# Side-chain changes in a minibinder against 6-phosphogluconolactonase

An exposed β-strand poses a twofold chemical problem: a partner must satisfy its backbone hydrogen bonds while fitting side chains against the greasy and charged groups around it. Here the site belonged to 6-phosphogluconolactonase from Lactiplantibacillus plantarum, and the partner was a 94-residue minibinder. All structures and binding changes below were computed from a model of each variant's interface, and none was measured.

Target sequence: MQEDHIHEMTMENYSIFNQQIEDAGGLDLMLLGLGSDGHFCGNMPLVTKFESLSYEAEITEEYPWYGVFADIYKAYDQPVARSSVTMGPLSVLKAKEVLLIVSGASKAEALDRLSNGPITEEFPASVLRLHSNITVIADEDALQLID

Starting binder: GESPKENVDRVVESIAKILEKKGKSKANLGYQIFNDGDEDSEISDDDIKYIISLIKKLSSKDKKIREKAKKDLKEAFYYLIKKGKIVKLIKLKN

Predicted structure:
């Protein structure tokens, strides 16, 4: 029987989610992906604050991926979500280990920018370079801009 | 040069080492991926859930379950990153 696992973050619990994790002994491993625009989790460029814990992130038409996102909701005959809950950068940085999985040629520029670019809220994943225990697993296509 | 399998092996052994320190308690695992609709993305929610299920087994009290989970996790990473493509571990700080 699996007895101890991280509860899913929901619209109902996000405000206390970090405390629930700490009460359970802290987050040992956080598994992430990398967005082509530098987002991770729901932390989007230009609206992300690096000091944020878990929060409700607004989804707007300004994002280049919005059309694809909206089409998914329309395909399931659901109203397009106007927000999602996310772990903020500070919440992720509190994990003991971070594992970032990056695959595909479409991620090569983002991975290069993560590795070599400035740490800026304009590219949210850049904050992950501050984590002392981050490991990136990437395929050859994603690595094509990195020696 | 470096072997892709050696890189995956090191990552899996590192994860296993962390989780073995938990002893009888279970590790707290998180994931959150917000897909941007990129057609080249190869990490689905189902793939992530499978990886998480294997990682949870690395803290099992049963050594046979732990060793099988390590093998399966190595294979999952090989498959997830297109079967034997080079895996690189990048330490991003310092």
């Amino acid at each position: 029987m699996q007895e101890d696992h991280i509860h899913e973050m929901t619209m109902e619990n996000y405000s206390i989610f970090n405390q629930q994790i700490e009460d359970a002994g802290g987050l040992d491993l956080m598994l992430l992906g990398l967005g082509s625009d530098g987002h991770f989790c729901g932390n989007m460029p230009l609206v992300t604050k690096f000091e944020s814990l878990s929060y409700e992130a607004e989804i707007t038409e300004e994002y280049p991926w919005y059309g694809v996102f909206a089409d998914i909701y329309k395909a399931y005959d659901q109203p397009v979500a106007r927000s999602s809950v996310t772990m903020g950068p500070l919440s992720v940085l509190k994990a003991k280990e971070v594992l970032l999985i990056v695959s595909g040629a479409s991620k090569a520029e983002a991975l290069d920018r993560l590795s070599n670019g400035p740490i800026t809220e304009e590219f949210p994943a850049s904050v992950l370079r501050l984590h002392s225990n981050i490991t990136v697993i990437a395929d050859e296509d994603a690595l094509q801009l990195i020696d | 040069g470096e072997s892709p399998k050696e890189n995956v092996d090191r990552v899996v052994e590192s994860i296993a080492k962390i989780l073995e320190k938990k002893g009888k308690s279970k590790a707290n695992l998180g994931y959150q991926i917000f897909n941007d609709g990129d057609e080249d993305s190869e990490i689905s929610d189902d793939d992530i859930k499978y990886i998480i299920s294997l990682i949870k087994k690395l803290s099992s009290k049963d050594k046979k379950i732990r060793e099988k989970a390590k093998k399966d996790l190595k294979e999952a990473f090989y498959y997830l990153i297109k079967k034997g493509k080079i895996v690189k571990l990048i330490k991003l700080k310092n």

Each mutant was made from, and compared with, the current lead, initially the starting binder. Mutated residues always belong to the binder.

## Gly30Arg/Phe77Asn

Gly30, in the binder's first strand, formed backbone hydrogen bonds with target Leu29 and Leu31, while Phe77, in the third helix, rested on target Ile137. The pair was predicted to be very harmful. No reliable complex emerged, perhaps because both mutations put polar groups against hydrocarbon.

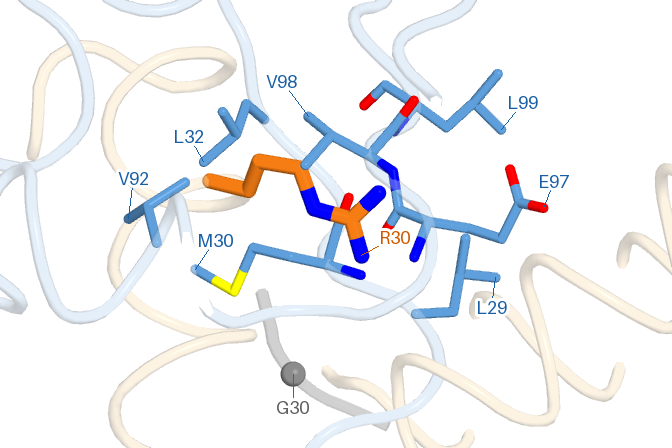
Gly30Arg overlaid on the earlier pose near target Leu29, Met30 and Leu32, with the old residue gray, the new orange and the target blue. Throughout, dashed lines are the polar contacts of just the one model drawn; the discussion ignores those that don't recur across predictions.

## Gly30Phe/Glu42Lys

Gly30 offered only its backbone, and the loop residue Glu42 grazed target Ser103. Predicted affinity was much higher, and this mutant became the current lead. Phe30 kept the strand pairing and packed against target Leu27, Met30 and Met87. Lys42 made a backbone hydrogen bond to target Ser103, lay against Asp139 and formed a salt bridge with Asp141. Filling a hydrophobic space and complementing an acidic patch could both have contributed.

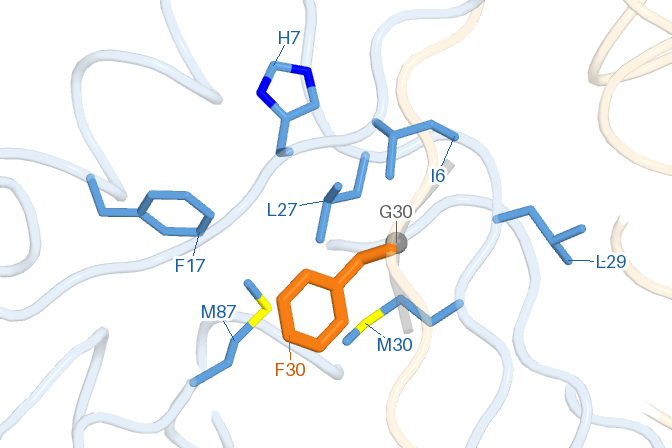
Gly30Phe with target Leu27, Met30 and Met87.

## Asp40Gln/Asn94His

Asp40, in a loop, touched target Gly104 and hydrogen-bonded to Ala105 and Ser106; the terminal Asn94 brushed target Arg129 and Leu130. The mutations were predicted to be harmless, and the lead was unchanged. Gln40 lost the hydrogen bonds, whereas His94 settled against Arg129 and Leu130. Either the effects cancelled or neither mattered much.

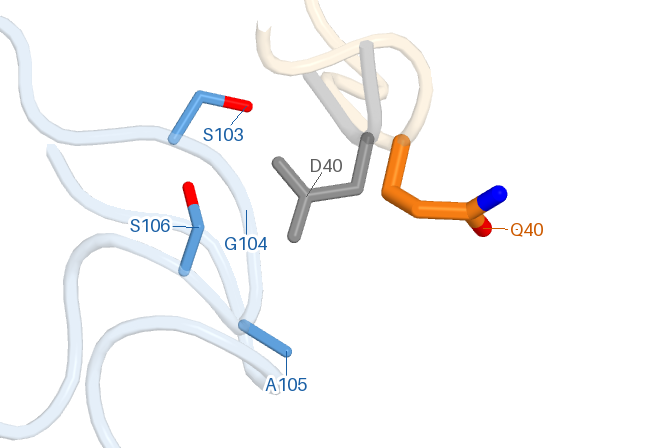
Asp40Gln beside target Gly104, Ala105 and Ser106.

## Lys56Arg/Asn94Leu

Lys56, in the second helix, lay against target Ile6, and Asn94 was only loosely engaged. A large predicted loss followed. Arg56 shifted to target His5, and Leu94 packed on target Arg129 and Leu130. The binder's first helix lost contacts with target Asp28, Glu97 and Thr135, suggesting a wider disturbance.

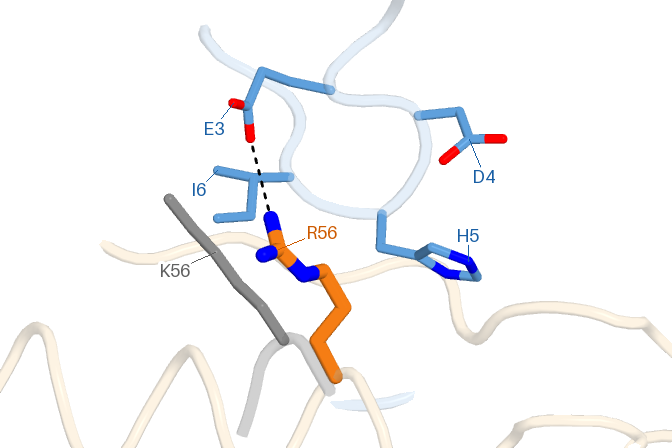
Lys56Arg near target His5 and Ile6.

## Lys21Leu/Phe34Leu

Of these two loop residues, Lys21 formed a salt bridge with target Asp28, close to the like-charged Lys96, and Phe34 leaned on target His39. The combination was predicted to impair binding. Leu21 had no stable partner, although Leu34 reached target His39 and Cys41. The missing salt bridge was one possible cause.

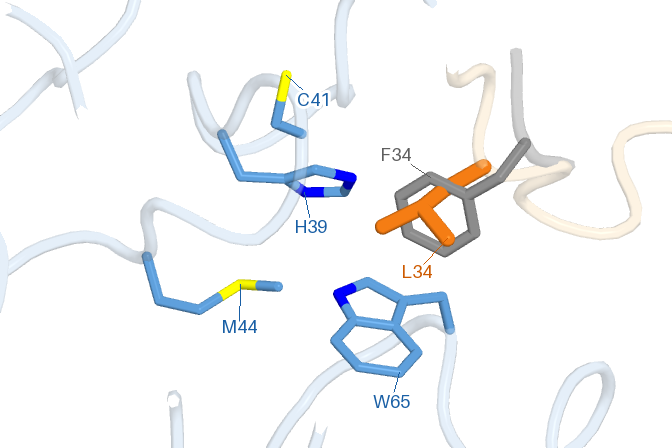
Phe34Leu beside target His39 and Cys41.

## Asp62Glu/Ile86Thr

Asp62 had no consistent target contact, while Ile86, just before the second strand, covered target Ile137 and Ala138. Predicted affinity was far lower, with no dependable pose. The smaller, more polar threonine was the likelier cause, as it would cover that nonpolar surface less well.

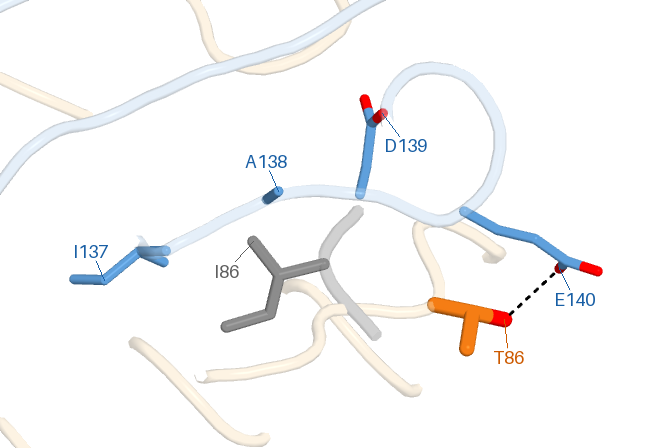
Ile86Thr near target Ile137 and Ala138.

## Val87Tyr/Leu89Glu

In the second strand, Val87 paired with the backbone of target Ala138 and touched Asp139, Glu140 and Leu143; Leu89 lay over target Thr135 and Ile137. These mutations were predicted to impair binding severely, and the binder could not be placed with confidence. Tyrosine may have been too bulky, or glutamate too costly to desolvate beside Ile137.

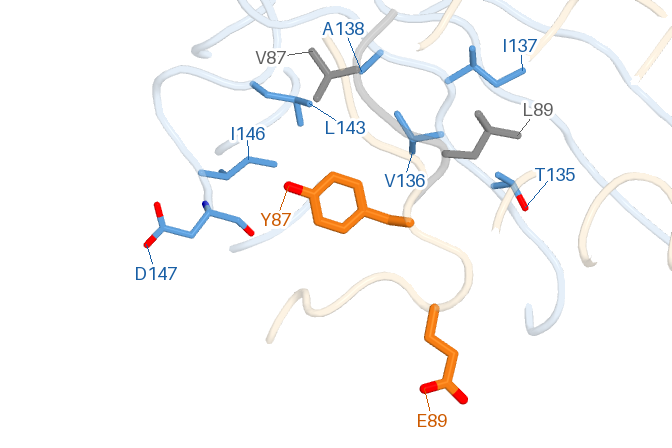
Val87Tyr/Leu89Glu overlaid on the earlier pose near target Thr135, Ile137, Ala138 and Leu143.

## Ile33Phe/Lys91Leu

Ile33, just past the first strand, contacted target Leu31 and Leu32, and Lys91, in the second strand, hydrogen-bonded to target Asn133. The predicted loss was large. Without a credible pose, crowding by the ring could not be distinguished from removal of the hydrogen bond.

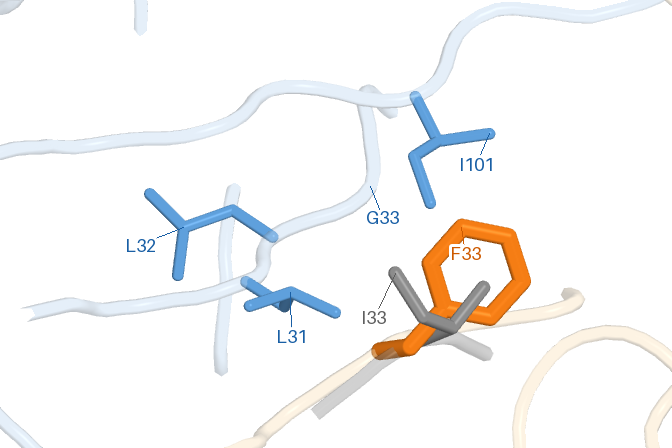
Ile33Phe beside target Leu31 and Leu32.

## Val11Ile/Gln32Ile

Val11, in the first helix, touched target Thr135. Gln32 paired with the backbone of target Leu31 and Gly33 and lay against Cys41. Together the mutations were predicted to be strongly harmful. Both isoleucines kept the packing, but the bond to Gly33 disappeared, as did binder Asn28's contacts with target His7 and Leu27. The first strand may have been unsettled.

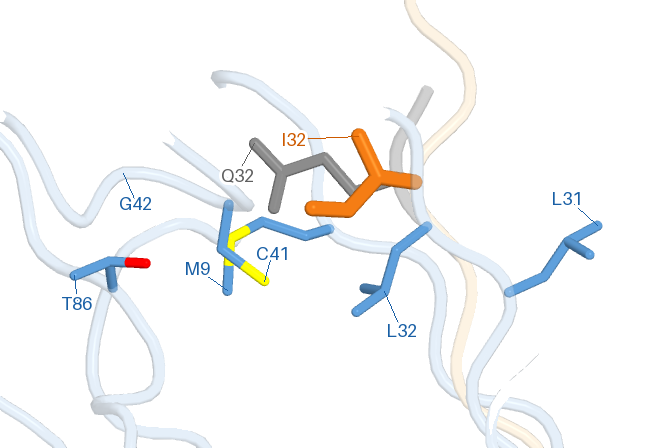
Gln32Ile with target Leu31, Leu32 and Cys41.

## Lys42Phe/Ser60Glu

Lys42 engaged target Ser103, Asp139 and Asp141, whereas the loop residue Ser60 scarcely reached target Gln2. Predicted affinity fell sharply. Phe42 only skimmed Ser103 and Asp139, Glu60 found no partner, and binder Asp40 lost its bonds to target Ser106. An uncharged ring probably suited the acidic patch poorly.

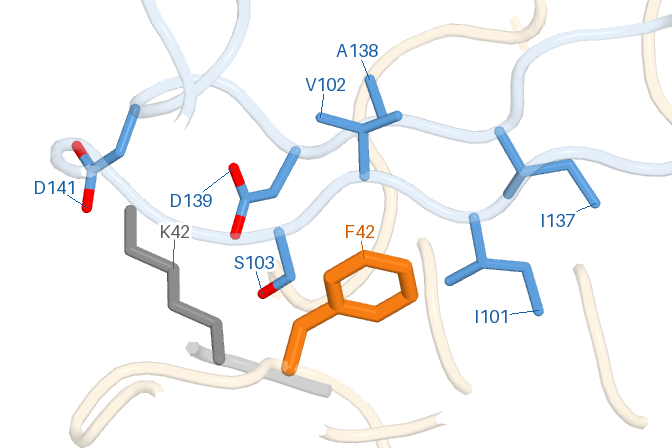
Lys42Phe near target Ser103, Asp139 and Asp141.

## Ser41Ala/Val87Ser

Ser41, in a loop, hydrogen-bonded to target Ser103, and Val87 sat against target Ala138, Asp139, Glu140 and Leu143. The pair was predicted to improve binding and was carried forward as the current lead. Ala41 packed against Ser103. Ser87 gave up Leu143 but kept the strand pairing and added hydrogen bonds to the backbone of Ala138 and Glu140. A small hydroxyl plausibly suited this polar strand end, although neither mutation was tested alone.

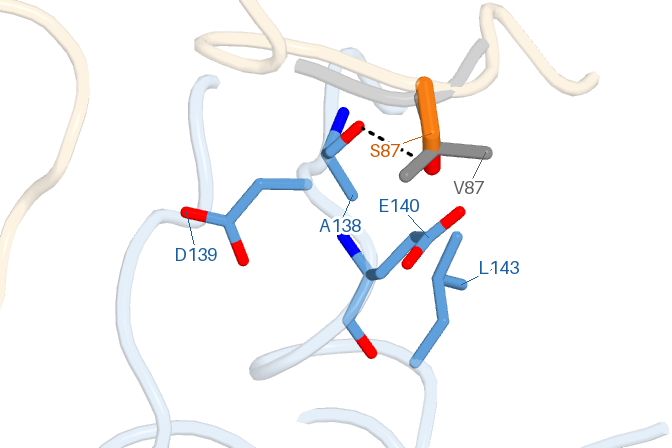
Val87Ser with target Ala138, Asp139, Glu140 and Leu143.

## Phe30Met/Asn94Ile

In the new lead, Phe30 nestled among target Phe17, Leu27, Met30, Leu32 and Met87, and Asn94 grazed target Ile119 and Arg129. The result was a predicted loss. Met30 kept all those partners except Leu32, and Ile94 remained peripheral. A flexible chain may have filled the pocket less well than a ring.

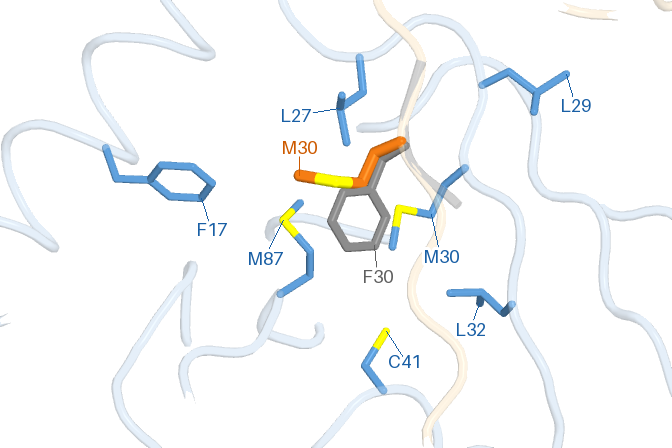
Phe30Met among target Phe17, Leu27, Met30, Leu32 and Met87.

## Asn28Pro/Leu89Lys

Asn28, in the first strand, hydrogen-bonded to target Ala24, Gly26, Asp28 and Leu29, while Leu89 covered target Ile137. Predicted affinity was much lower, and no trustworthy pose remained. Proline lacks the backbone NH used in strand pairing, and lysine, like glutamate earlier, brought charge to a hydrophobic contact; either could have been responsible.

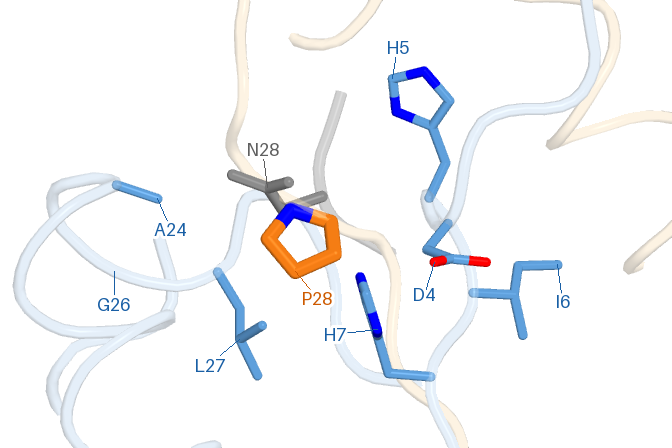
Asn28Pro near target Ala24, Gly26 and Leu27.

## Ile18His/Asp38Ala

Ile18, in the first helix, rested on target Asp28, Lys96 and Glu97, and the loop residue Asp38 formed a salt bridge with target Lys107. Predicted affinity was essentially unchanged, so the lead stood. His18 hydrogen-bonded to target Glu97 and Asn133, while Ala38 made only glancing contacts. The salt bridge was apparently dispensable, or the new bonds compensated.

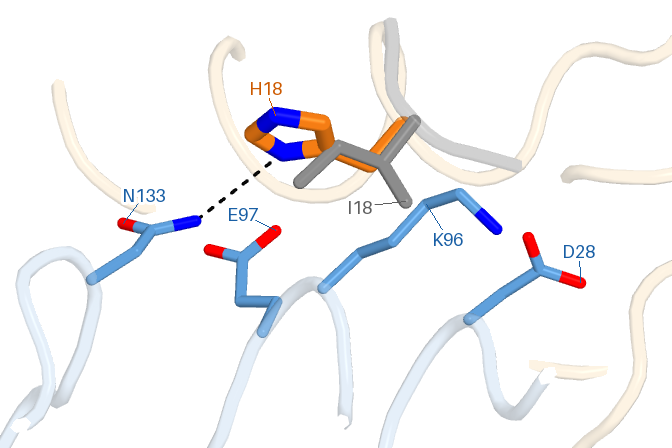
Ile18His with target Asp28, Lys96, Glu97 and Asn133.

## Phe30Leu/Lys93His

Phe30 occupied the hydrophobic pocket, and Lys93, in the tail, hardly touched target Arg129. A large predicted loss resulted. Leu30 gained target Met9 but no longer reached Phe17 or Leu32. Since His93 stayed marginal, incomplete filling of the pocket seemed the likelier explanation.

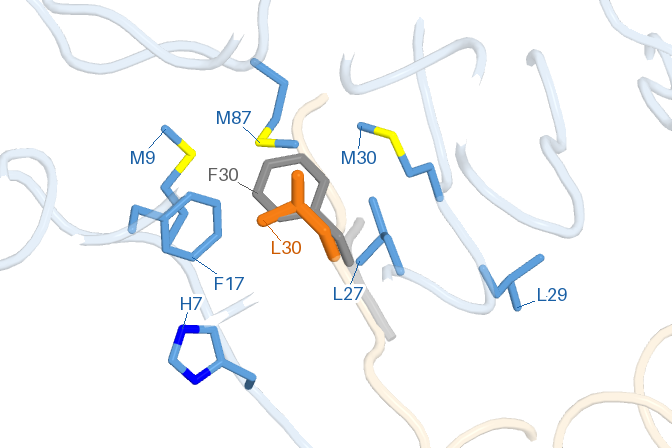
Phe30Leu among target Met9, Phe17, Leu27, Met30 and Met87.

## Phe34Leu/Lys42Ile

Phe34 now only brushed target His39, Cys41 and Phe69, while Lys42 bridged to target Asp141. The mutant was predicted to impair binding greatly. Leu34 packed on target His39 and Trp65; Ile42 retained target Ser103 and Asp139 but lost the salt bridge. This again suggested a role for the charge, although Leu34 had also appeared in an earlier predicted loss.

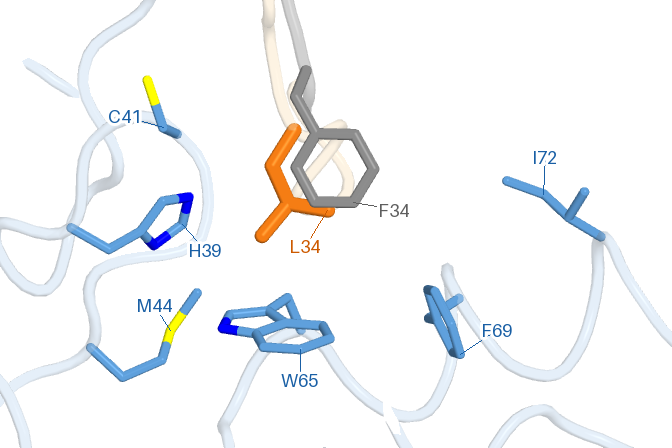
Phe34Leu near target His39, Trp65 and Phe69.

## Ile15Met/Lys93Phe

Ile15, in the first helix, contacted target Leu99, and Lys93 lay loosely by target Arg129. The mutations were predicted to be harmful. Met15 added target Leu29 and Phe93 packed on Arg129, but contacts with target Asp28, Glu97 and Leu128 lapsed elsewhere. The new packing did not itself explain the result.

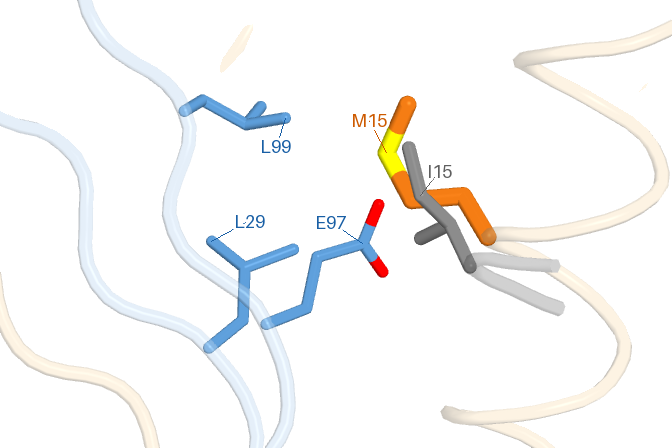
Ile15Met with target Leu29 and Leu99.

## Phe30Glu/Ile33Leu

Phe30 filled its pocket and paired with the target strand, and Ile33 touched target Leu32. Predicted affinity was lower. Glu30 lost both packing and pairing, merely grazing target Met9 and Leu31, while Leu33 met target Phe69. The pocket probably disfavored a carboxylate, though the contacts did not explain why this loss was smaller than with leucine.

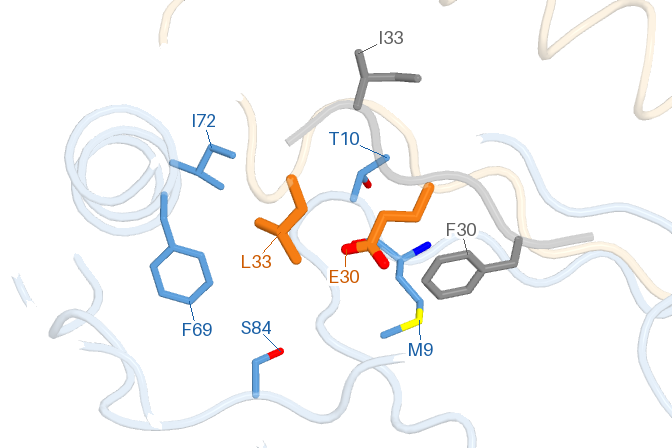
Phe30Glu/Ile33Leu, with the old binder overlaid on the new pose, near target Met9 and Phe69.

## The final design and the demands of the site

The best design carried Gly30Phe/Ser41Ala/Glu42Lys/Val87Ser. Its interface was modelled with confidence, and its predicted affinity was far higher than that of the starting binder.

Final binder: GESPKENVDRVVESIAKILEKKGKSKANLFYQIFNDGDEDAKISDDDIKYIISLIKKLSSKDKKIREKAKKDLKEAFYYLIKKGKISKLIKLKN

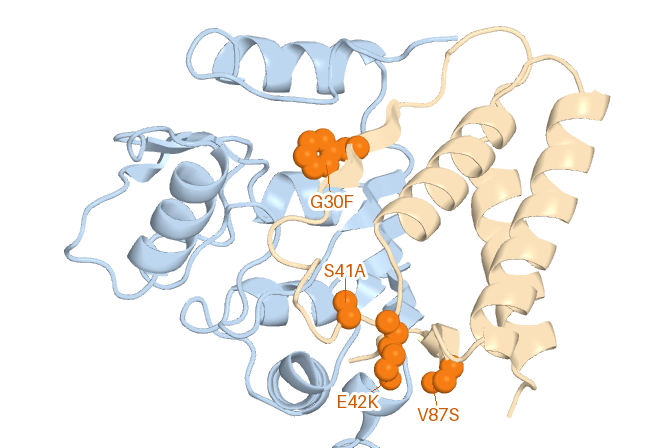
The final complex, with the target pale blue, the binder pale orange and the side chains differing from the start as orange spheres.

Because mutations came in pairs, individual preferences remained inferences. The predictions favored two paired strands, with binder residues 28 to 32 along target Asp28 to Leu31, and residues 87 to 92 along target Ala138 to Ile134. They favored an aromatic ring at binder position 30 for the hydrophobic pocket, a positive charge at 42 facing target Asp141, and small residues at 41 and 87, the latter with a hydroxyl for the target backbone. Hydrophobic side chains at 77, 86 and 89 were preferred over target Ile137, whereas positions 18, 38 and 40 appeared more tolerant. The changes to avoid, on these predictions, were proline in the first strand, charge in the pocket, polar groups over Ile137, and hydrophobic replacements for Lys42.